Nanobody changes against a DUF2267 domain-containing protein

The target was an archaeal DUF2267 domain-containing protein.

Target sequence: MVSYTEKQVAMVSAVSEVLRLRKTMGAMTPEEMMRDLTKFLRYTDKEELKVLMVAAASKALSLITKTPGLRDKEVMGMIVQEMPDMISDVEANLR

Starting nanobody, numbered sequentially along the chain: QVQLQESGGGLVQAGGSLRLSCAASGRIPYILEMGWYRQAPGKERELVATIDNFGSPDYADSVRGRFTIARDNAKNTVYLQMNSLNPEDTAVYYCNAFILRPGRNEFEDYWGQGTQVTVSS

Predicted complex (target, then binder):
């Protein structure tokens, strides 16, 4: 059973990795960032958490692409506000 | 439930050094950032330094080159090494951490109670 806190931590960890890649890797495309993220996801064995992590990372990439000046705290604040909707969408698709 | 506890403050002569420590304890799902702020009498609280969960630091211009921030994620602890201290550094120093609130969909800043640093000339 995956707790709500486990879902939150997995999602913010994935977003944090996106923010790290932005800071350290220079001008990576969103496609390149998502591919590197897939390697990061290998360290979790729970499929629901992987799907949630991808959803959160994709949202973060969308935010920083639309508004490149967003600071790390701003991105993370926006992500956590959207977490209930992201979790609900993922869980509805998993049935 | 989250508690931040500072230590390492005190009285030191100008030119001297101090090392501050701050440990976070309690139910801590995730810490995005830790840092140090300071407030001198009659002044607003100001940023001194921050460090993200990957060890990337950021410093106020007034302390760059003299202060070093470091973080031990295993202990949820942040350190501030303060060298070449001068009387203008006299202030109460506050530990700060930006933490995912347990059971909530929000990050929040948590603060310690402060530790006094006094630099005599």
């Amino acid at each position: 059973m995956v707790s709500y806190t486990e879902k939150q931590v997995a999602m913010v960890s994935a977003v944090s990795e996106v923010l790290r890649l932005r800071k350290t890797m220079g001008a990576m495309t969103p496609e390149e960032m998502m591919r590197d993220l897939t390697k990061f996801l290998r360290y979790t064995d729970k499929e629901e958490l992987k799907v949630l992590m991808v959803a959160a990372a994709s949202k973060a990439l969308s935010l920083i692409t639309k508004t490149p000046g967003l600071r790390d705290k701003e991105v993370m604040g926006m992500i956590v506000q959207e977490m209930p909707d992201m979790i609900s969408d993922v869980e509805a698709n998993l049935r | 439930q989250v508690q931040l506890q500072e230590s390492g403050g005190g009285l030191v002569q100008a030119g001297g050094s101090l090392r501050l420590s701050c440990a976070a304890s309690g139910r801590i799902p995730y810490i995005l950032e830790m840092g140090w702020y300071r407030q001198a009498p009659g002044k607003e609280r100001e940023l001194v330094a921050t460090i993200d969960n990957f060890g990337s630091p950021d410093y106020a211009d007034s302390v760059r080159g003299r202060f070093t921030i470091a973080r031990d994620n295993a202990k949820n602890t942040v350190y501030l090494q303060m060298n070449s201290l001068n009387p203008e550094d006299t202030a109460v120093y506050y530990c700060n951490a930006f933490i995912l609130r347990p059971g909530r969909n929000e990050f929040e800043d948590y603060w310690g109670q402060g530790t006094q640093v006094t630099v005599s000339s």

All structures and shifts in binding described here were predicted by computation, not measured.

Mutant 1. Y30L/F107V changed two aromatic residues of the binder. Y30 in CDR1 had rested against target V12 and S13 and hydrogen-bonded to S16, while F107 in CDR3 had covered target V12, M76 and V80. Predicted binding was reduced, and the starting design remained the parent sequence. No reliable pose emerged, though the smaller side chains may have covered this largely nonpolar, helical surface less well.

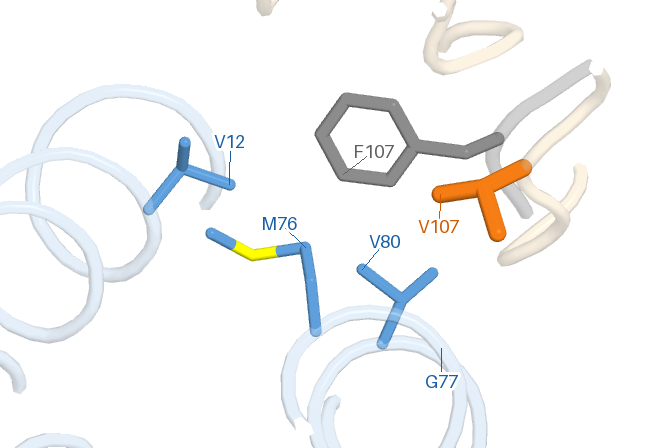
F107V beside target V12, M76 and V80, with the old side chain gray, the new one orange and target residues blue. In every panel, a dashed line is a polar contact in that particular model; only those that persist from model to model count as bonds in the text.

Mutant 2. S56L/F107W enlarged S56 in CDR2, which had no steady target contact, and F107, which lay on target V12, M76 and V80. Predicted binding was essentially unchanged, and neither change was kept. L56 reached target K23, while W107 retained the old contacts and hydrogen-bonded to the backbone of target M76. A larger ring apparently fitted, but the added contacts brought no net benefit.

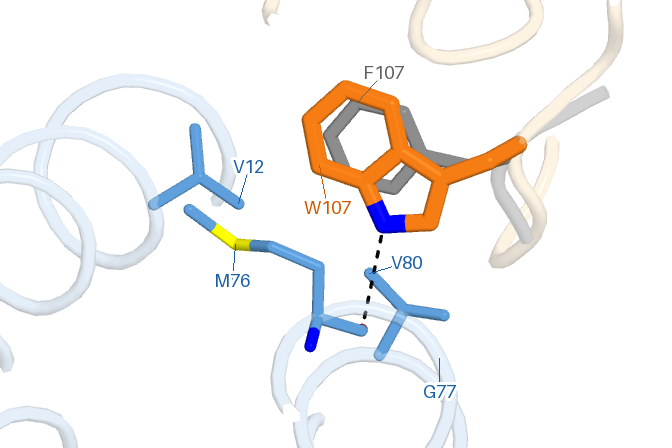
F107W with target V12, M76, G77 and V80.

Mutant 3. Y30D/L100F replaced the tyrosine on target V12, S13 and S16 and the CDR3 leucine on target Q8. This mutant was expected to be a weaker binder and was dropped. Its placement was uncertain. Burying a carboxylate beside target V12 may have been costly, although F100 could also have contributed.

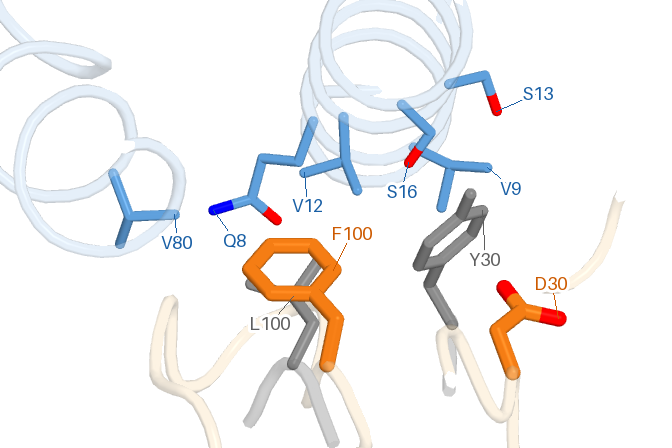
Y30D/L100F near target Q8, V12, S13 and S16.

Mutant 4. Y30W/L32Y enlarged two CDR1 residues: Y30, on target V12, S13 and S16, and L32, on target K73 and M76. Predicted binding was greatly improved, and this became the parent sequence. W30 spanned target V9, V12, S16 and M76, while Y32 lay against target S16, D72 and M76 and hydrogen-bonded to D72. Binder F54 gained contact with target E17, and binder E33 stopped packing against target K73 but kept its salt bridge. The two rings probably bridged the target helices more fully, though their shares could not be separated.

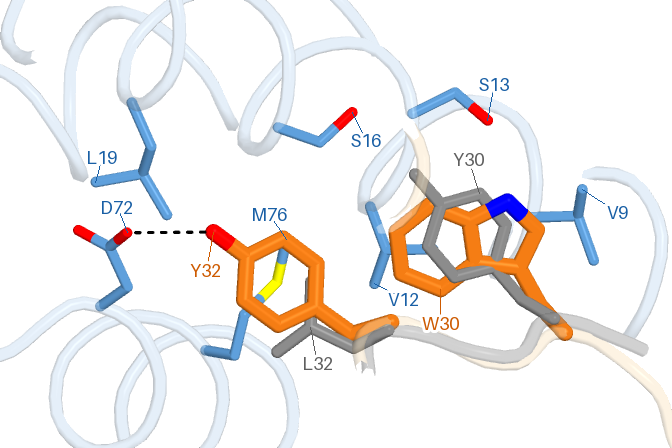
Y30W/L32Y among target V9, V12, S16, D72 and M76.

Mutant 5. W30Y/E33W reverted the tryptophan on target V9, V12, S16 and M76 and replaced the glutamate paired with target K73. A much weaker binder was expected, so the parent sequence stayed. The complex could not be modelled with confidence; both the smaller ring at 30 and the lost charge at 33 were plausible causes.

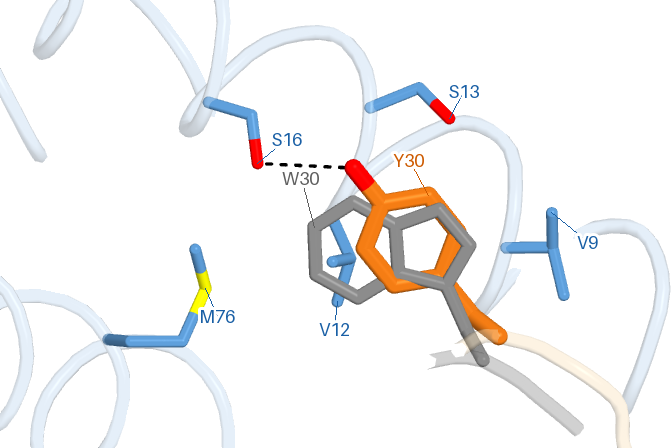
W30Y beside target V9, V12, S16 and M76.

Mutant 6. D52F/L100G altered the CDR2 aspartate salt-bridged to target K23 and the leucine touching target Q8. Predicted binding was sharply reduced, and the pair was discarded. There was no dependable pose to inspect, but phenylalanine cannot form a salt bridge, and glycine may have loosened CDR3.

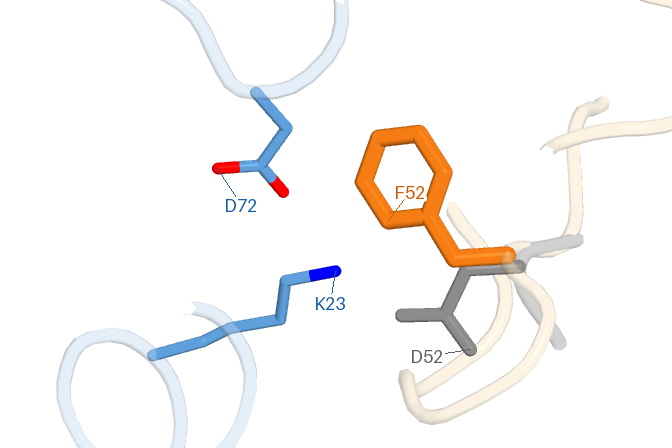
D52F laid onto the earlier design's pose, near target K23 and D72.

Mutant 7. F54M/F107L exchanged the CDR2 ring on target S16, E17 and R20 and the CDR3 ring on target V12, M76 and V80. Expected to be a far weaker binder, the mutant was set aside. Its contacts were unresolved. Flexible methionine may have suited the long target side chains less well than a flat ring had.

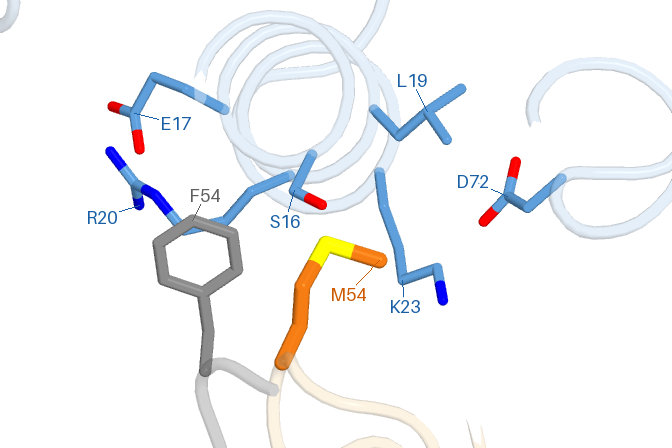
F54M with target S16, E17 and R20.

Mutant 8. In Y32T/N105H, the original Y32 had touched target S16, D72 and M76. N105 in CDR3 had hydrogen-bonded to target Y4 and Q8 and rested against Y4 and P84. Predicted binding was greatly reduced, and neither change was retained. No trustworthy pose resulted; threonine was perhaps too short to span the helices, or histidine unable to match asparagine's geometry.

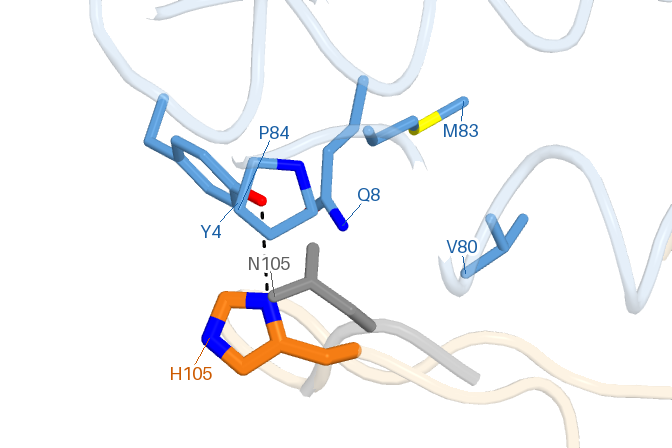
N105H near target Y4, Q8 and P84.

Mutant 9. F54M/N105L replaced the ring on target S16, E17 and R20 and the amide bonded to target Y4 and Q8. The result was expected to be a much weaker binder and was not kept. Its position on the target was unclear. Leucine's side chain cannot hydrogen-bond, which may have added to any cost of F54M.

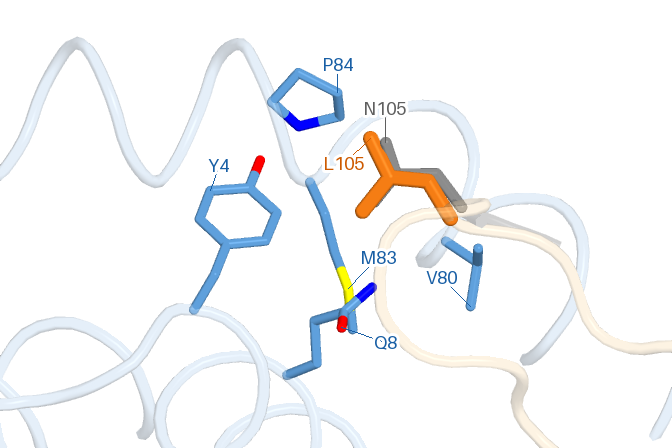
N105L beside target Y4, Q8 and P84.

Mutant 10. R104I/N105D changed CDR3 neighbours: R104 had bonded to target Q8 through a backbone hydrogen bond, and N105 to target Y4 and Q8. Predicted binding was heavily reduced, leaving the parent sequence in place. Without a reliable pose, the loop's swing toward negative charge was only one possible explanation.

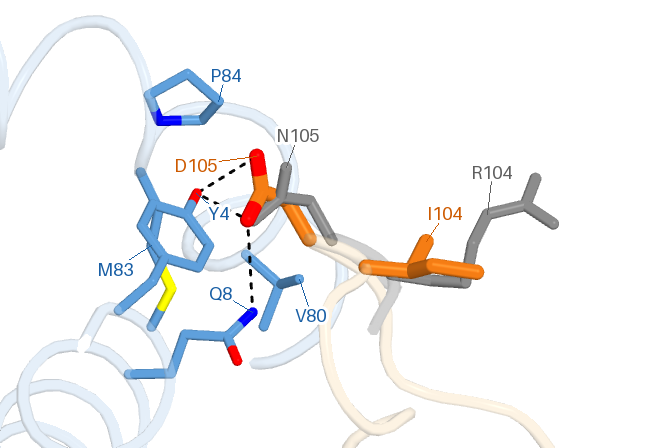
R104I/N105D with target Y4, Q8 and P84.

Mutant 11. R104V/N105L put nonpolar residues at the same two positions, which had engaged target Y4 and Q8. A far weaker binder was expected, and the mutant was dropped. No convincing complex emerged. Losing the amide at 105, common to mutants 8 through 11, may have mattered, but it always came with another change.

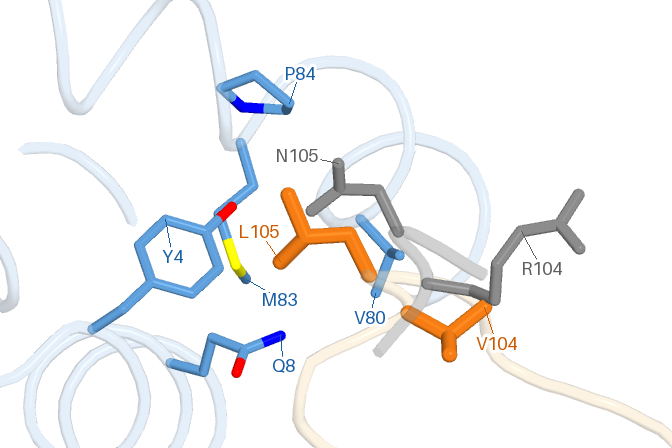
R104V/N105L near target Y4, Q8 and P84.

Mutant 12. N53D/F107L altered the CDR2 asparagine bonded to target S16 and the ring on target V12, M76 and V80. Predicted binding was reduced, so the parent sequence stood. D53 kept the hydrogen bond, while L107 lost target V12. Binder Y32 gained target K73 but lost its S16 contact and D72 hydrogen bond, and binder L100 and N105 reached target V80. The new charge or this repacking may have been responsible.

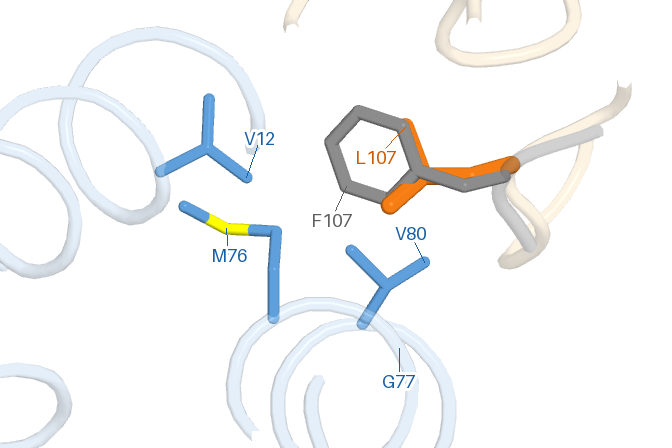
F107L beside target V12, M76 and V80.

Mutant 13. Y32F/F107V removed the hydroxyl from the tyrosine bonded to target D72 and shortened the residue on target V12, M76 and V80. The mutant was expected to be a much weaker binder and was discarded. F32 lost the hydrogen bond but kept its packing and added target L19. V107 touched only target M76, although binder L100 reached V80. Thinner coverage of the nonpolar patch was a plausible cause.

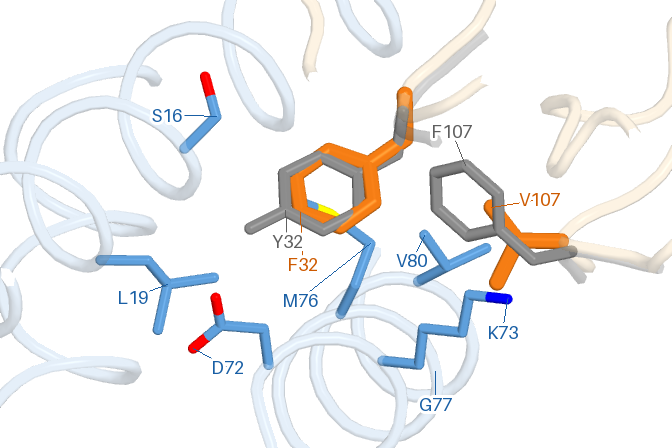
Y32F/F107V among target S16, L19, D72, M76 and V80.

Mutant 14. W30Q/F107L replaced both rings that shared target V12 and M76. Predicted binding was strongly reduced, and neither change went forward. The pose was indeterminate, but polar glutamine was probably a poor substitute for a broad indole over valine and methionine.

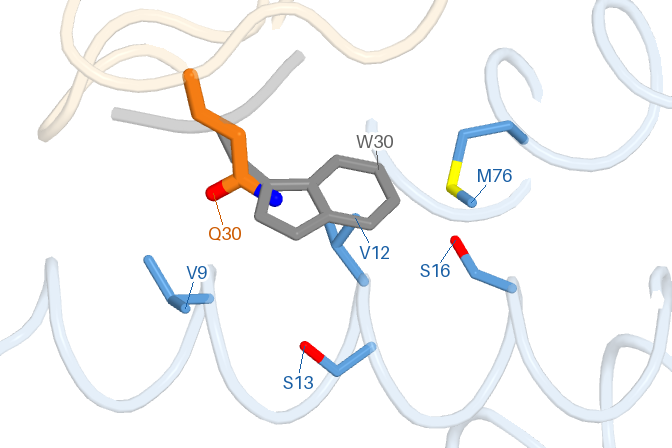
W30Q with target V9, V12, S16 and M76.

Mutant 15. F54D/N105I changed the ring on target S16, E17 and R20 and the amide at target Y4 and Q8. This pair was expected to give a far weaker binder and was not adopted. No contacts could be assigned confidently. Target E17 may have repelled the aspartate, and isoleucine offered no side-chain hydrogen bonds.

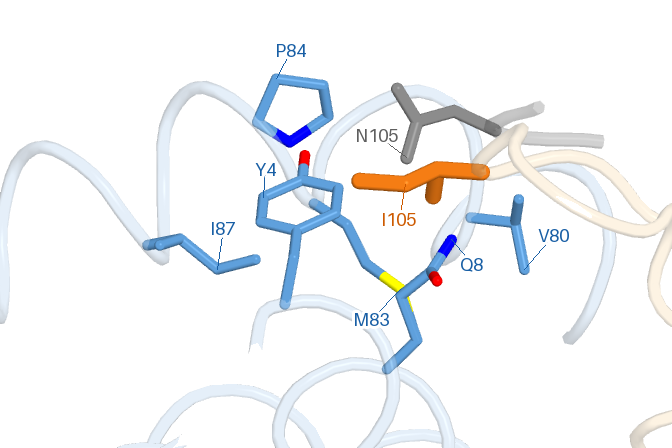
N105I near target Y4, Q8, M83 and P84.

Mutant 16. P29A/F107I replaced a CDR1 proline that only grazed target T5 and V9, along with the ring on target V12, M76 and V80. Predicted binding was greatly improved, making this the parent sequence. A29 stayed peripheral, and I107 touched target M76 and V80. Binder L100 now packed against target V12, F98 against M76, and E33 against K73. Binder Y32 lost its hydrogen bond to target D72, and binder N105 lost its Q8 bond and Y4 packing. Neighbours may have compensated for the smaller residue, or alanine may have relaxed CDR1. Since leucine at 107 had touched the same residues in mutant 12, those contacts alone did not explain the gain.

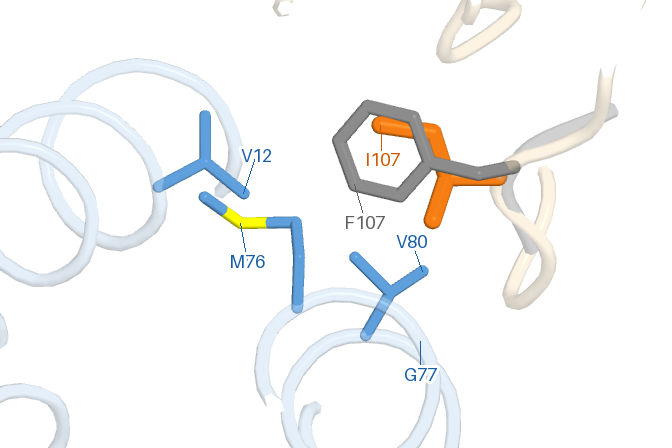
F107I beside target V12, M76 and V80.

Mutant 17. W30V/G103T changed the tryptophan on target V9, V12, S16 and M76 and a CDR3 glycine with a backbone hydrogen bond to target Q8. A much weaker binder was expected, and the parent sequence was retained. V30 reached only target V9 and V12; T103 kept the bond and added target Y4. Binder L100 moved from target V12 to V80, while binder F98 and P102 lost target M76 and T5, respectively. Valine was probably too short to link the helices.

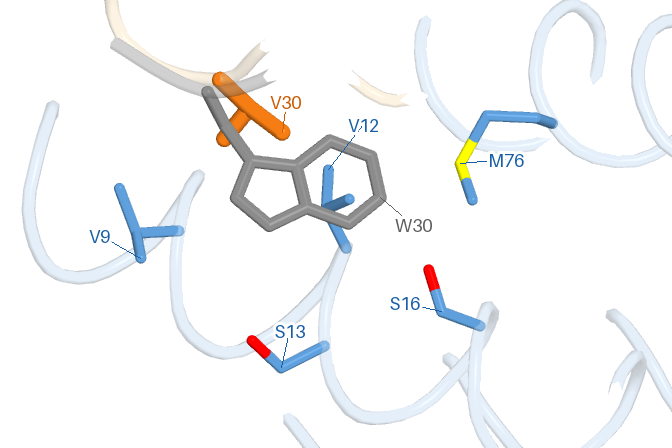
W30V with target V9, V12, S16 and M76.

Mutant 18. F98D/E106L altered two CDR3 residues: F98 had lain on target K73 and M76, and E106 had just brushed target V80. Predicted binding was greatly reduced, and both changes were dropped. D98 formed a salt bridge with target K73, and L106 remained marginal. Binder Y32 shifted from target S16 and D72 toward K73, against which binder E33 no longer packed. The new charge pair apparently could not replace the ring's packing.

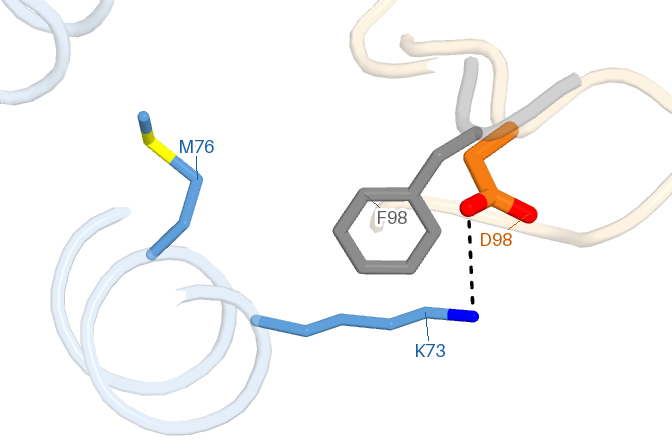
F98D beside target K73 and M76.

The best design was mutant 16, carrying P29A/Y30W/L32Y/F107I. Its interface was confidently modelled, and it was expected to be a much stronger binder than the starting nanobody.

Final sequence: QVQLQESGGGLVQAGGSLRLSCAASGRIAWIYEMGWYRQAPGKERELVATIDNFGSPDYADSVRGRFTIARDNAKNTVYLQMNSLNPEDTAVYYCNAFILRPGRNEIEDYWGQGTQVTVSS

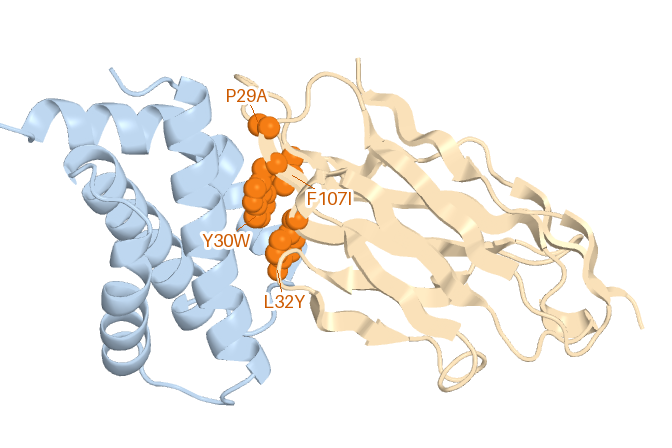
The final complex, with the target pale blue, the binder pale orange and side chains differing from the start as orange spheres.

The predictions favored broad coverage of target V12, S16, M76 and V80. On the binder, that meant large aromatics at 30 and 32, supported by nonpolar F98, L100 and I107, with F54 against target S16, E17 and R20. Position 107 did not need a ring, though isoleucine was tested only alongside P29A.

Around this core, the favored design kept acidic E33 and D109 for target K73, and D52 for target K23. Binder N53 and N105 hydrogen-bonded to target S16 and Y4, respectively, and G103 and R104 made backbone hydrogen bonds with target Q8.

The predictions disfavored mutants with smaller residues at 30 or 32, leucine or valine at 107, no ring at 54 or 98, no acid at 33 or 52, or a replacement for L100 or N105. Because all changes came in pairs, each single-position preference remained an inference.